# Reshaping a nanobody against an Hpt domain

The target is an Hpt domain-containing protein from Sessilibacter corallicola: MAETKYFDSYALSSLKEILAGDFENLLSAYRKDVCEHFDVILHHLKQDDRSGVLKSVHSLKGSSGNIGALAFSKICENFETSVKDNEDSSIEENSRLFFESKTPLLLEIDSLLETCC

The starting nanobody is: QVQLVESGGGLVQAGGSLRLSCAASRSGLIILLMGWYRQAPGKQRELVADITLDGDANYADSVKGRFTIARDNAKNTAYLQMNSLKPEDTAVYYCNALIVLRRSNQLWGQGTQVTVSS

The two are predicted to dock like this:
Amino acid sequence: MAETKYFDSYALSSLKEILAGDFENLLSAYRKDVCEHFDVILHHLKQDDRSGVLKSVHSLKGSSGNIGALAFSKICENFETSVKDNEDSSIEENSRLFFESKTPLLLEIDSLLETCC
Amino acid sequence: QVQLVESGGGLVQAGGSLRLSCAASRSGLIILLMGWYRQAPGKQRELVADITLDGDANYADSVKGRFTIARDNAKNTAYLQMNSLKPEDTAVYYCNALIVLRRSNQLWGQGTQVTVSS
Repeated sequence: MAETKYFDSYALSSLKEILAGDFENLLSAYRKDVCEHFDVILHHLKQDDRSGVLKSVHSLKGSSGNIGALAFSKICENFETSVKDNEDSSIEENSRLFFESKTPLLLEIDSLLETCC
Repeated sequence: QVQLVESGGGLVQAGGSLRLSCAASRSGLIILLMGWYRQAPGKQRELVADITLDGDANYADSVKGRFTIARDNAKNTAYLQMNSLKPEDTAVYYCNALIVLRRSNQLWGQGTQVTVSS
């Protein structure tokens, strides 16, 4: 069985049963959402717009929870919290974990889409 | 204290080449975006090129096809290869890095003069 780092297997199984053929469409929409939010976050960082960063990370946390990407949703939560707390060491650590997750998460989504099809 | 250490500028004749380097003074940082801006006398600072952590490069229209940006993430170092230089490329080139910080998310180098003689 392929190992999933960011997605919870029970949440995925439940969603596939409920949504059946629509699951692929939902997962594809989530992939687009991930890409868009990472771009938006970079934009807000360039503008030193902390509120924009927090709004976008919060949205990504919610959509990740809804699709069953529970480990990634927790990474979003930790990054959001560290930015709110405004603590240098936690910001550095949690931003590293957050931004390093982008490419592996997208690869995991792509793998899931291949097995759906 | 993280600093950007720049090198590689100088004087060159039109049609020539230069390579700029920019290295962060501390390893282990996640630098989301590295790149160069340039500023000629009496003009505003403008983006020349930048490159994301994932290696996606972006270029100003005026330098596309002539300049190439690359980065070595292990060394937190970026390189700007500048070919087919024109007198219009004459400027101070400032390295820029985007990281998540408490106050400002941008670091700037001190600038490197590039002079292209006709």

The site is mostly helical. Target L42, L45, I91 and F99 offer hydrophobic surface, bordered by charged residues such as K46, D48, D88, E92, R96 and E100. All structures and binding effects here come from prediction, not laboratory measurement. Nanobody numbering is sequential, and each design changes the parent sequence, the best one so far.

## CDR1 and CDR3 along the helices

In the nanobody, R26 forms a salt bridge with target E92, while V100 rests against target L45, I91 and S95. Is R26K/V100N a stronger or weaker predicted binder than the parent sequence? Weaker. K26 finds no lasting partner, and N100 only grazes E92. A polar amide probably suits this hydrophobic patch poorly, though the changes are not separated.

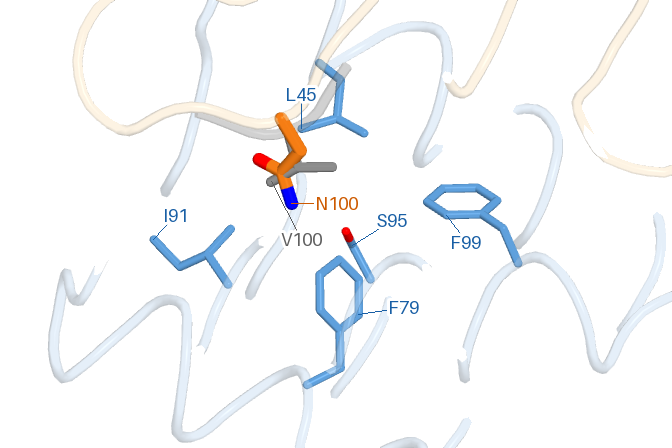
V100N near target L45, I91 and S95, with the old side chain gray, the new one orange and target residues blue. The close-ups each come from a single predicted structure, whose polar contacts are dashed; a bond that most other predictions lack is treated as absent in the text.

L29 in CDR1 brushes target E92. R102 in CDR3 forms a salt bridge with target D88 and hydrogen-bonds to target R50 and N86. Where does L29I/R102S land in predicted binding? Above the parent sequence, so both changes stay. I29 packs against E92, while S102 lies against N86 and hydrogen-bonds to D88 through backbone and side chain. A short polar residue may fit here more neatly, but either change could be responsible.

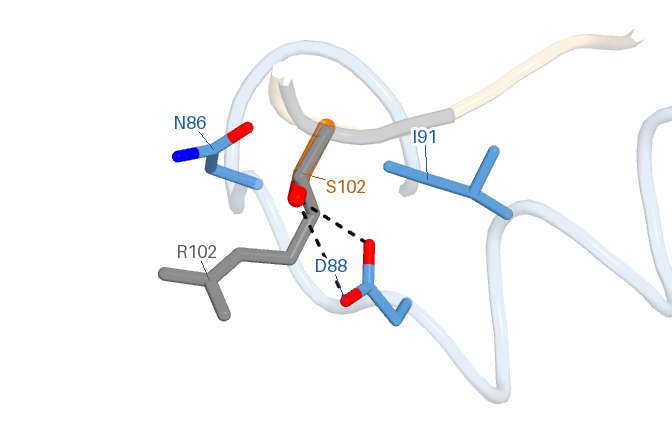
R102S beside target N86, D88 and I91.

R26K/I30R changes the partner of target E92 and an isoleucine lying on target R96 and F99. Is it predicted to bind more tightly? No, far less tightly. K26 again goes unpaired. R30 gains a salt bridge with target E100 but leaves F99 and sits near R96, where like charges probably repel.

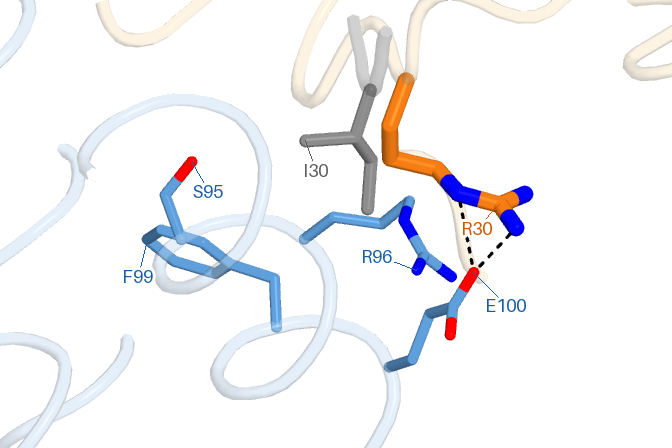
I30R among target R96, F99 and E100.

I30F/L53N/Q106N changes that same isoleucine, a CDR2 leucine with no regular partner, and a CDR3 glutamine hydrogen-bonded to the backbone of target K46. Is predicted binding stronger or weaker? Stronger, and all three changes carry forward. F30 covers target S95, R96 and F99, and its backbone bonds to E92. N53 skims the target, N106 keeps the K46 bond, and nanobody D50 and D54 now engage target K46 and T103. The ring's broad surface plausibly helps, but the credit belongs to the set.

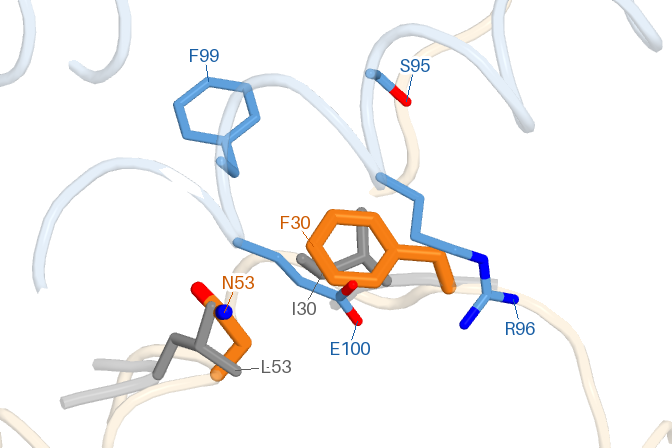
I30F and L53N near target S95, R96, F99 and E100.

## The hydrophobic center and its rim

Nanobody L32 contacts target L42 and F99, while L33 and N106 meet target K46. Where does L32P/L33V/N106Q land in the prediction? About level, so the parent sequence stays. P32 keeps F99, V33 takes over L42, and Q106 bonds to and packs against K46. Some CDR3 hydrogen bonds to target L45 and D48 disappear, so gains and losses may cancel.

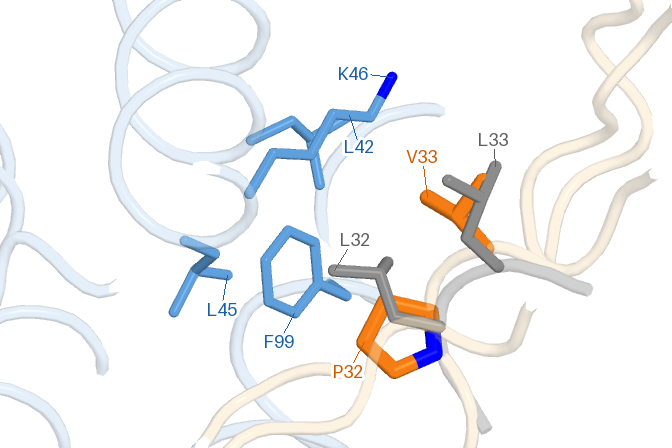
L32P and L33V near target L42, K46 and F99.

In CDR3, L98 lies on target L45 and K46, V100 nestles among target L45, F79, I91 and S95, and L101 touches target D88. Does L98E/V100N/L101I bind more tightly in the model? No, much less tightly. E98 hardly reaches L45 and N100 keeps only I91, although I101 finds target L45, R50 and V83. Putting charged and polar groups against hydrophobic surface is the likely cost.

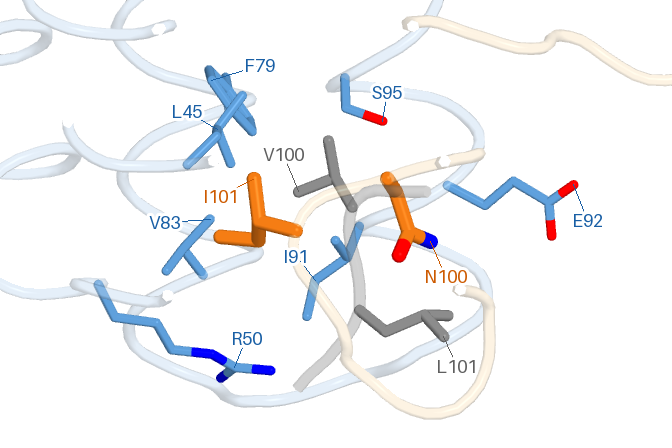
V100N and L101I near target L45, R50, V83 and I91.

G28K/V100F/L101H replaces a CDR1 glycine that grazes target E92, the valine in that hollow and the leucine on target D88. Is it a stronger or weaker predicted binder? Weaker. K28 holds nothing, and the backbone of H101 bonds to target R50. F100 keeps the valine's partners and adds target V83, yet F30 leaves target S95 and S102 slips off target N86. The ring may be nudging its neighbors aside.

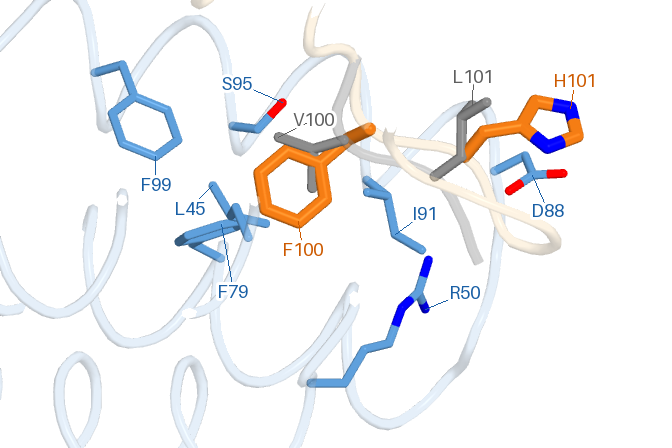
V100F and L101H near target L45, R50, F79 and I91.

R26H/V100L/L101I revisits the residues on target E92, in the hollow and on target D88. Where does its predicted binding land? Far below the parent sequence. H26 and I101 have no stable partners, and L100 retains only target S95. Leucine is hydrophobic too, so valine's compact, branched shape may matter.

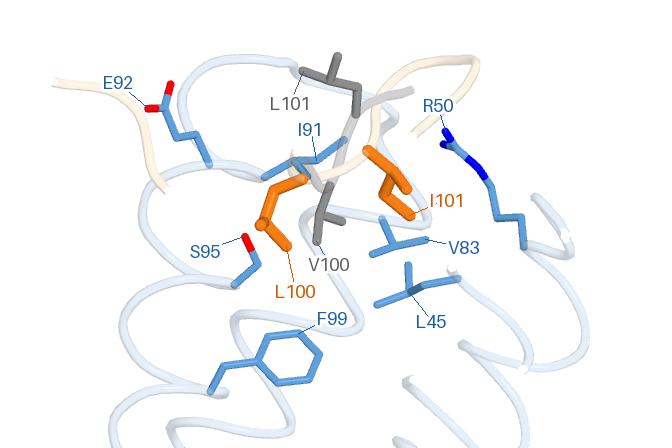
V100L and L101I near target L45, I91 and S95.

F30 spans target S95, R96 and F99, while L33 and N106 hold target K46. Is F30Y/L33R/N106G expected to bind more tightly? No, far less tightly. Y30 lies on target R96, F99 and E100, without S95 or the bond to E92. R33 just brushes target L42, and G106 loses contact. Giving up those holds on K46, and placing a positive charge nearby, may explain much of the drop.

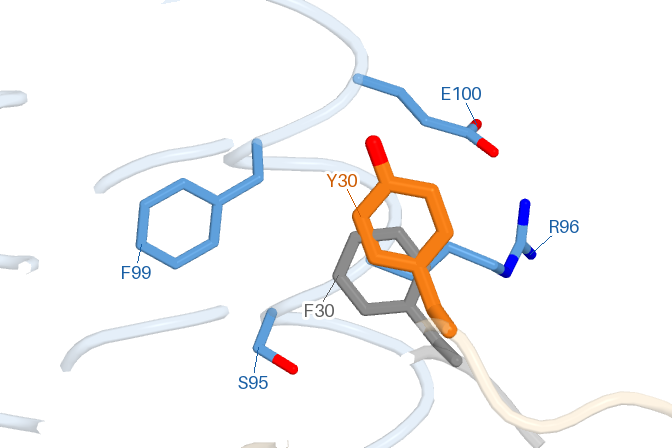
F30Y beside target S95, R96, F99 and E100.

R26G/L32G/L98F changes the partner of target E92, the leucine on target L42 and F99, and the leucine on target L45 and K46. Is predicted binding stronger or weaker? Much weaker. The model cannot place this nanobody reliably, so its contacts offer no explanation. Glycines might loosen CDR1, and the ring might crowd CDR3.

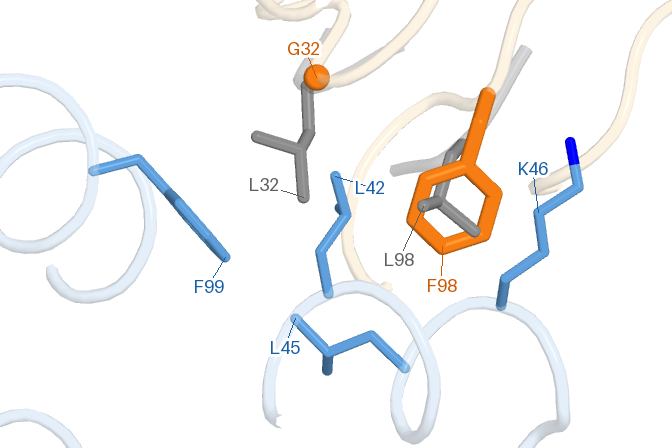
L98F and L32G, in an uncertain pose, with target L42, L45, K46 and F99.

L32V alone shortens the leucine on target L42 and F99. Where does it land in predicted binding? Above the parent sequence, and it is kept. V32 holds F99 but no longer reaches L42. The contacts do not explain the gain, though a smaller hydrophobic residue may let the loop settle more comfortably.

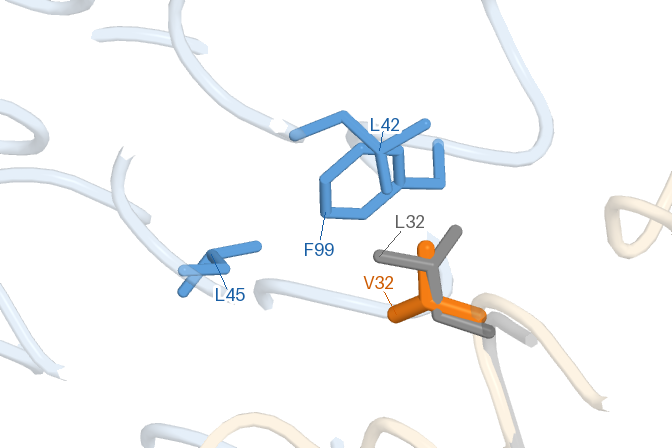
L32V near target L42, L45 and F99.

## The target's loops and the edges of the site

S104 in CDR3 hydrogen-bonds to target D48. Does S104N bind more tightly in the model? No, about as tightly, so serine stays. N104 bonds to D48 through its backbone, suggesting that either small polar residue can serve.

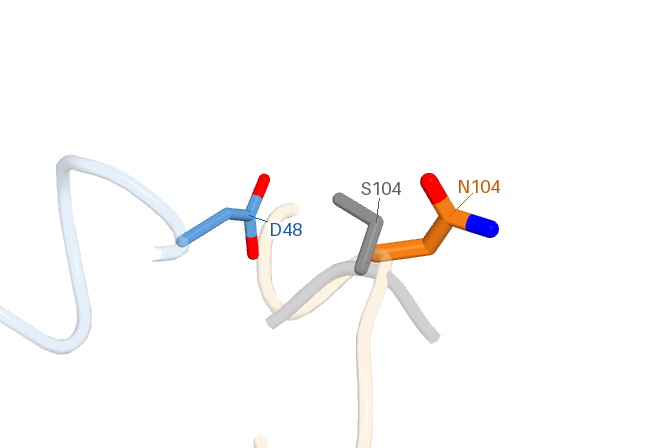
S104N beside target D48.

R26P/L101V/S104W changes the partner of target E92, a leucine now just skimming target D88 and I91, and the serine on target D48. Is it a stronger or weaker predicted binder? Far weaker. P26 has no partner and V101 makes only glancing contact. W104 leaves D48 for target L45, F79 and V83, while V100 loses F79. The large ring seems to compete for the valine's hollow, and proline may also strain CDR1.

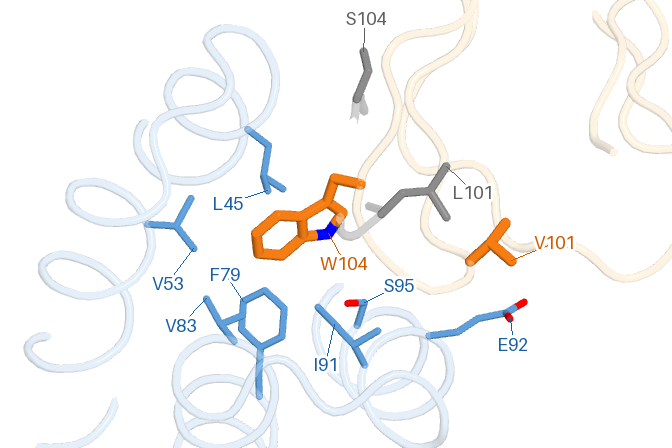
S104W and L101V near target L45, F79 and V83, with the old binder laid onto the new pose.

N53 in CDR2 lightly touches target F99 and E100, and I99 in CDR3 has no consistent partner. Where does N53I/I99T land in predicted binding? Below the parent sequence. I53 loses touch, T99 grazes target L45, and F30 and S102 slip from target E100 and N86, respectively. The direct changes in contact explain little, so the effect may run through loop shape.

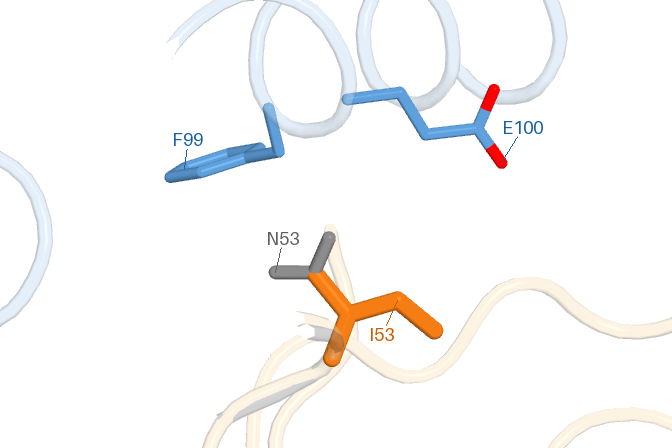
N53I near target F99 and E100.

Nanobody G28 grazes target E92, S102 holds target N86 and D88, and N105 hydrogen-bonds to target D48 and the backbone of L45. Is G28N/S102H/N105D predicted to bind more tightly? No, less tightly. N28 remains peripheral, and H102 keeps the D88 bonds. D105 gains a salt bridge with target R50, but its side chain cannot donate the amide's hydrogen bonds and probably repels D48.

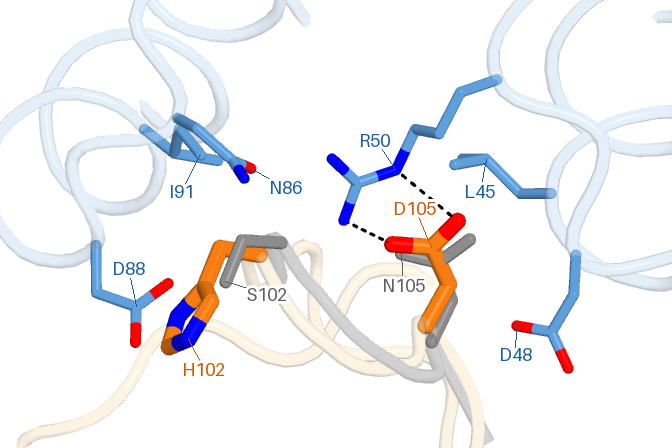
S102H and N105D near target L45, D48, R50 and D88.

R26N changes only the arginine paired with target E92. Is predicted binding stronger or weaker? Neither, about on par, and the parent sequence stays. N26 makes no lasting contact, so the salt bridge appears dispensable. Its loss alone is therefore unlikely to explain the earlier declines involving position 26.

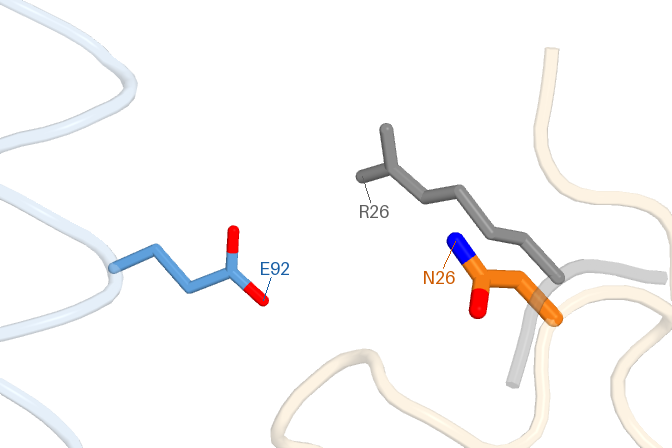
R26N near target E92.

## What this target wants

The best design carries L29I/I30F/L32V/L53N/R102S/Q106N and is predicted to bind far better than the start, with a confidently modelled interface: QVQLVESGGGLVQAGGSLRLSCAASRSGIFIVLMGWYRQAPGKQRELVADITNDGDANYADSVKGRFTIARDNAKNTAYLQMNSLKPEDTAVYYCNALIVLSRSNNLWGQGTQVTVSS

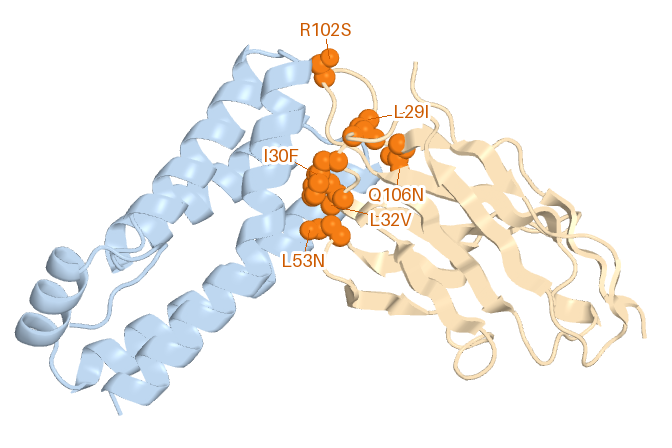
The final complex, with the target pale blue, the nanobody pale orange and the side chains that differ from the start as orange spheres.

The predictions favor a closely fitted hydrophobic center. Nanobody F30 lays a ring across target R96 and F99, a compact V32 sits on F99, L98 covers target L45 and K46, and V100 fills the hollow by L45, F79 and I91. At the rim, they favor small, neutral hydrogen-bonding residues: S102 for target D88, S104 and N105 for D48, and N106 for the K46 backbone. Nanobody D50 and D54 supply acidic partners for target K46 and T103, while position 26 can do without its charge.

The modelled results argue against polar or larger residues at 100, tryptophan at 104, a positive charge beside target R96, and a negative one at 98 or beside target D48. These changes all came alongside others, so each warning remains an inference.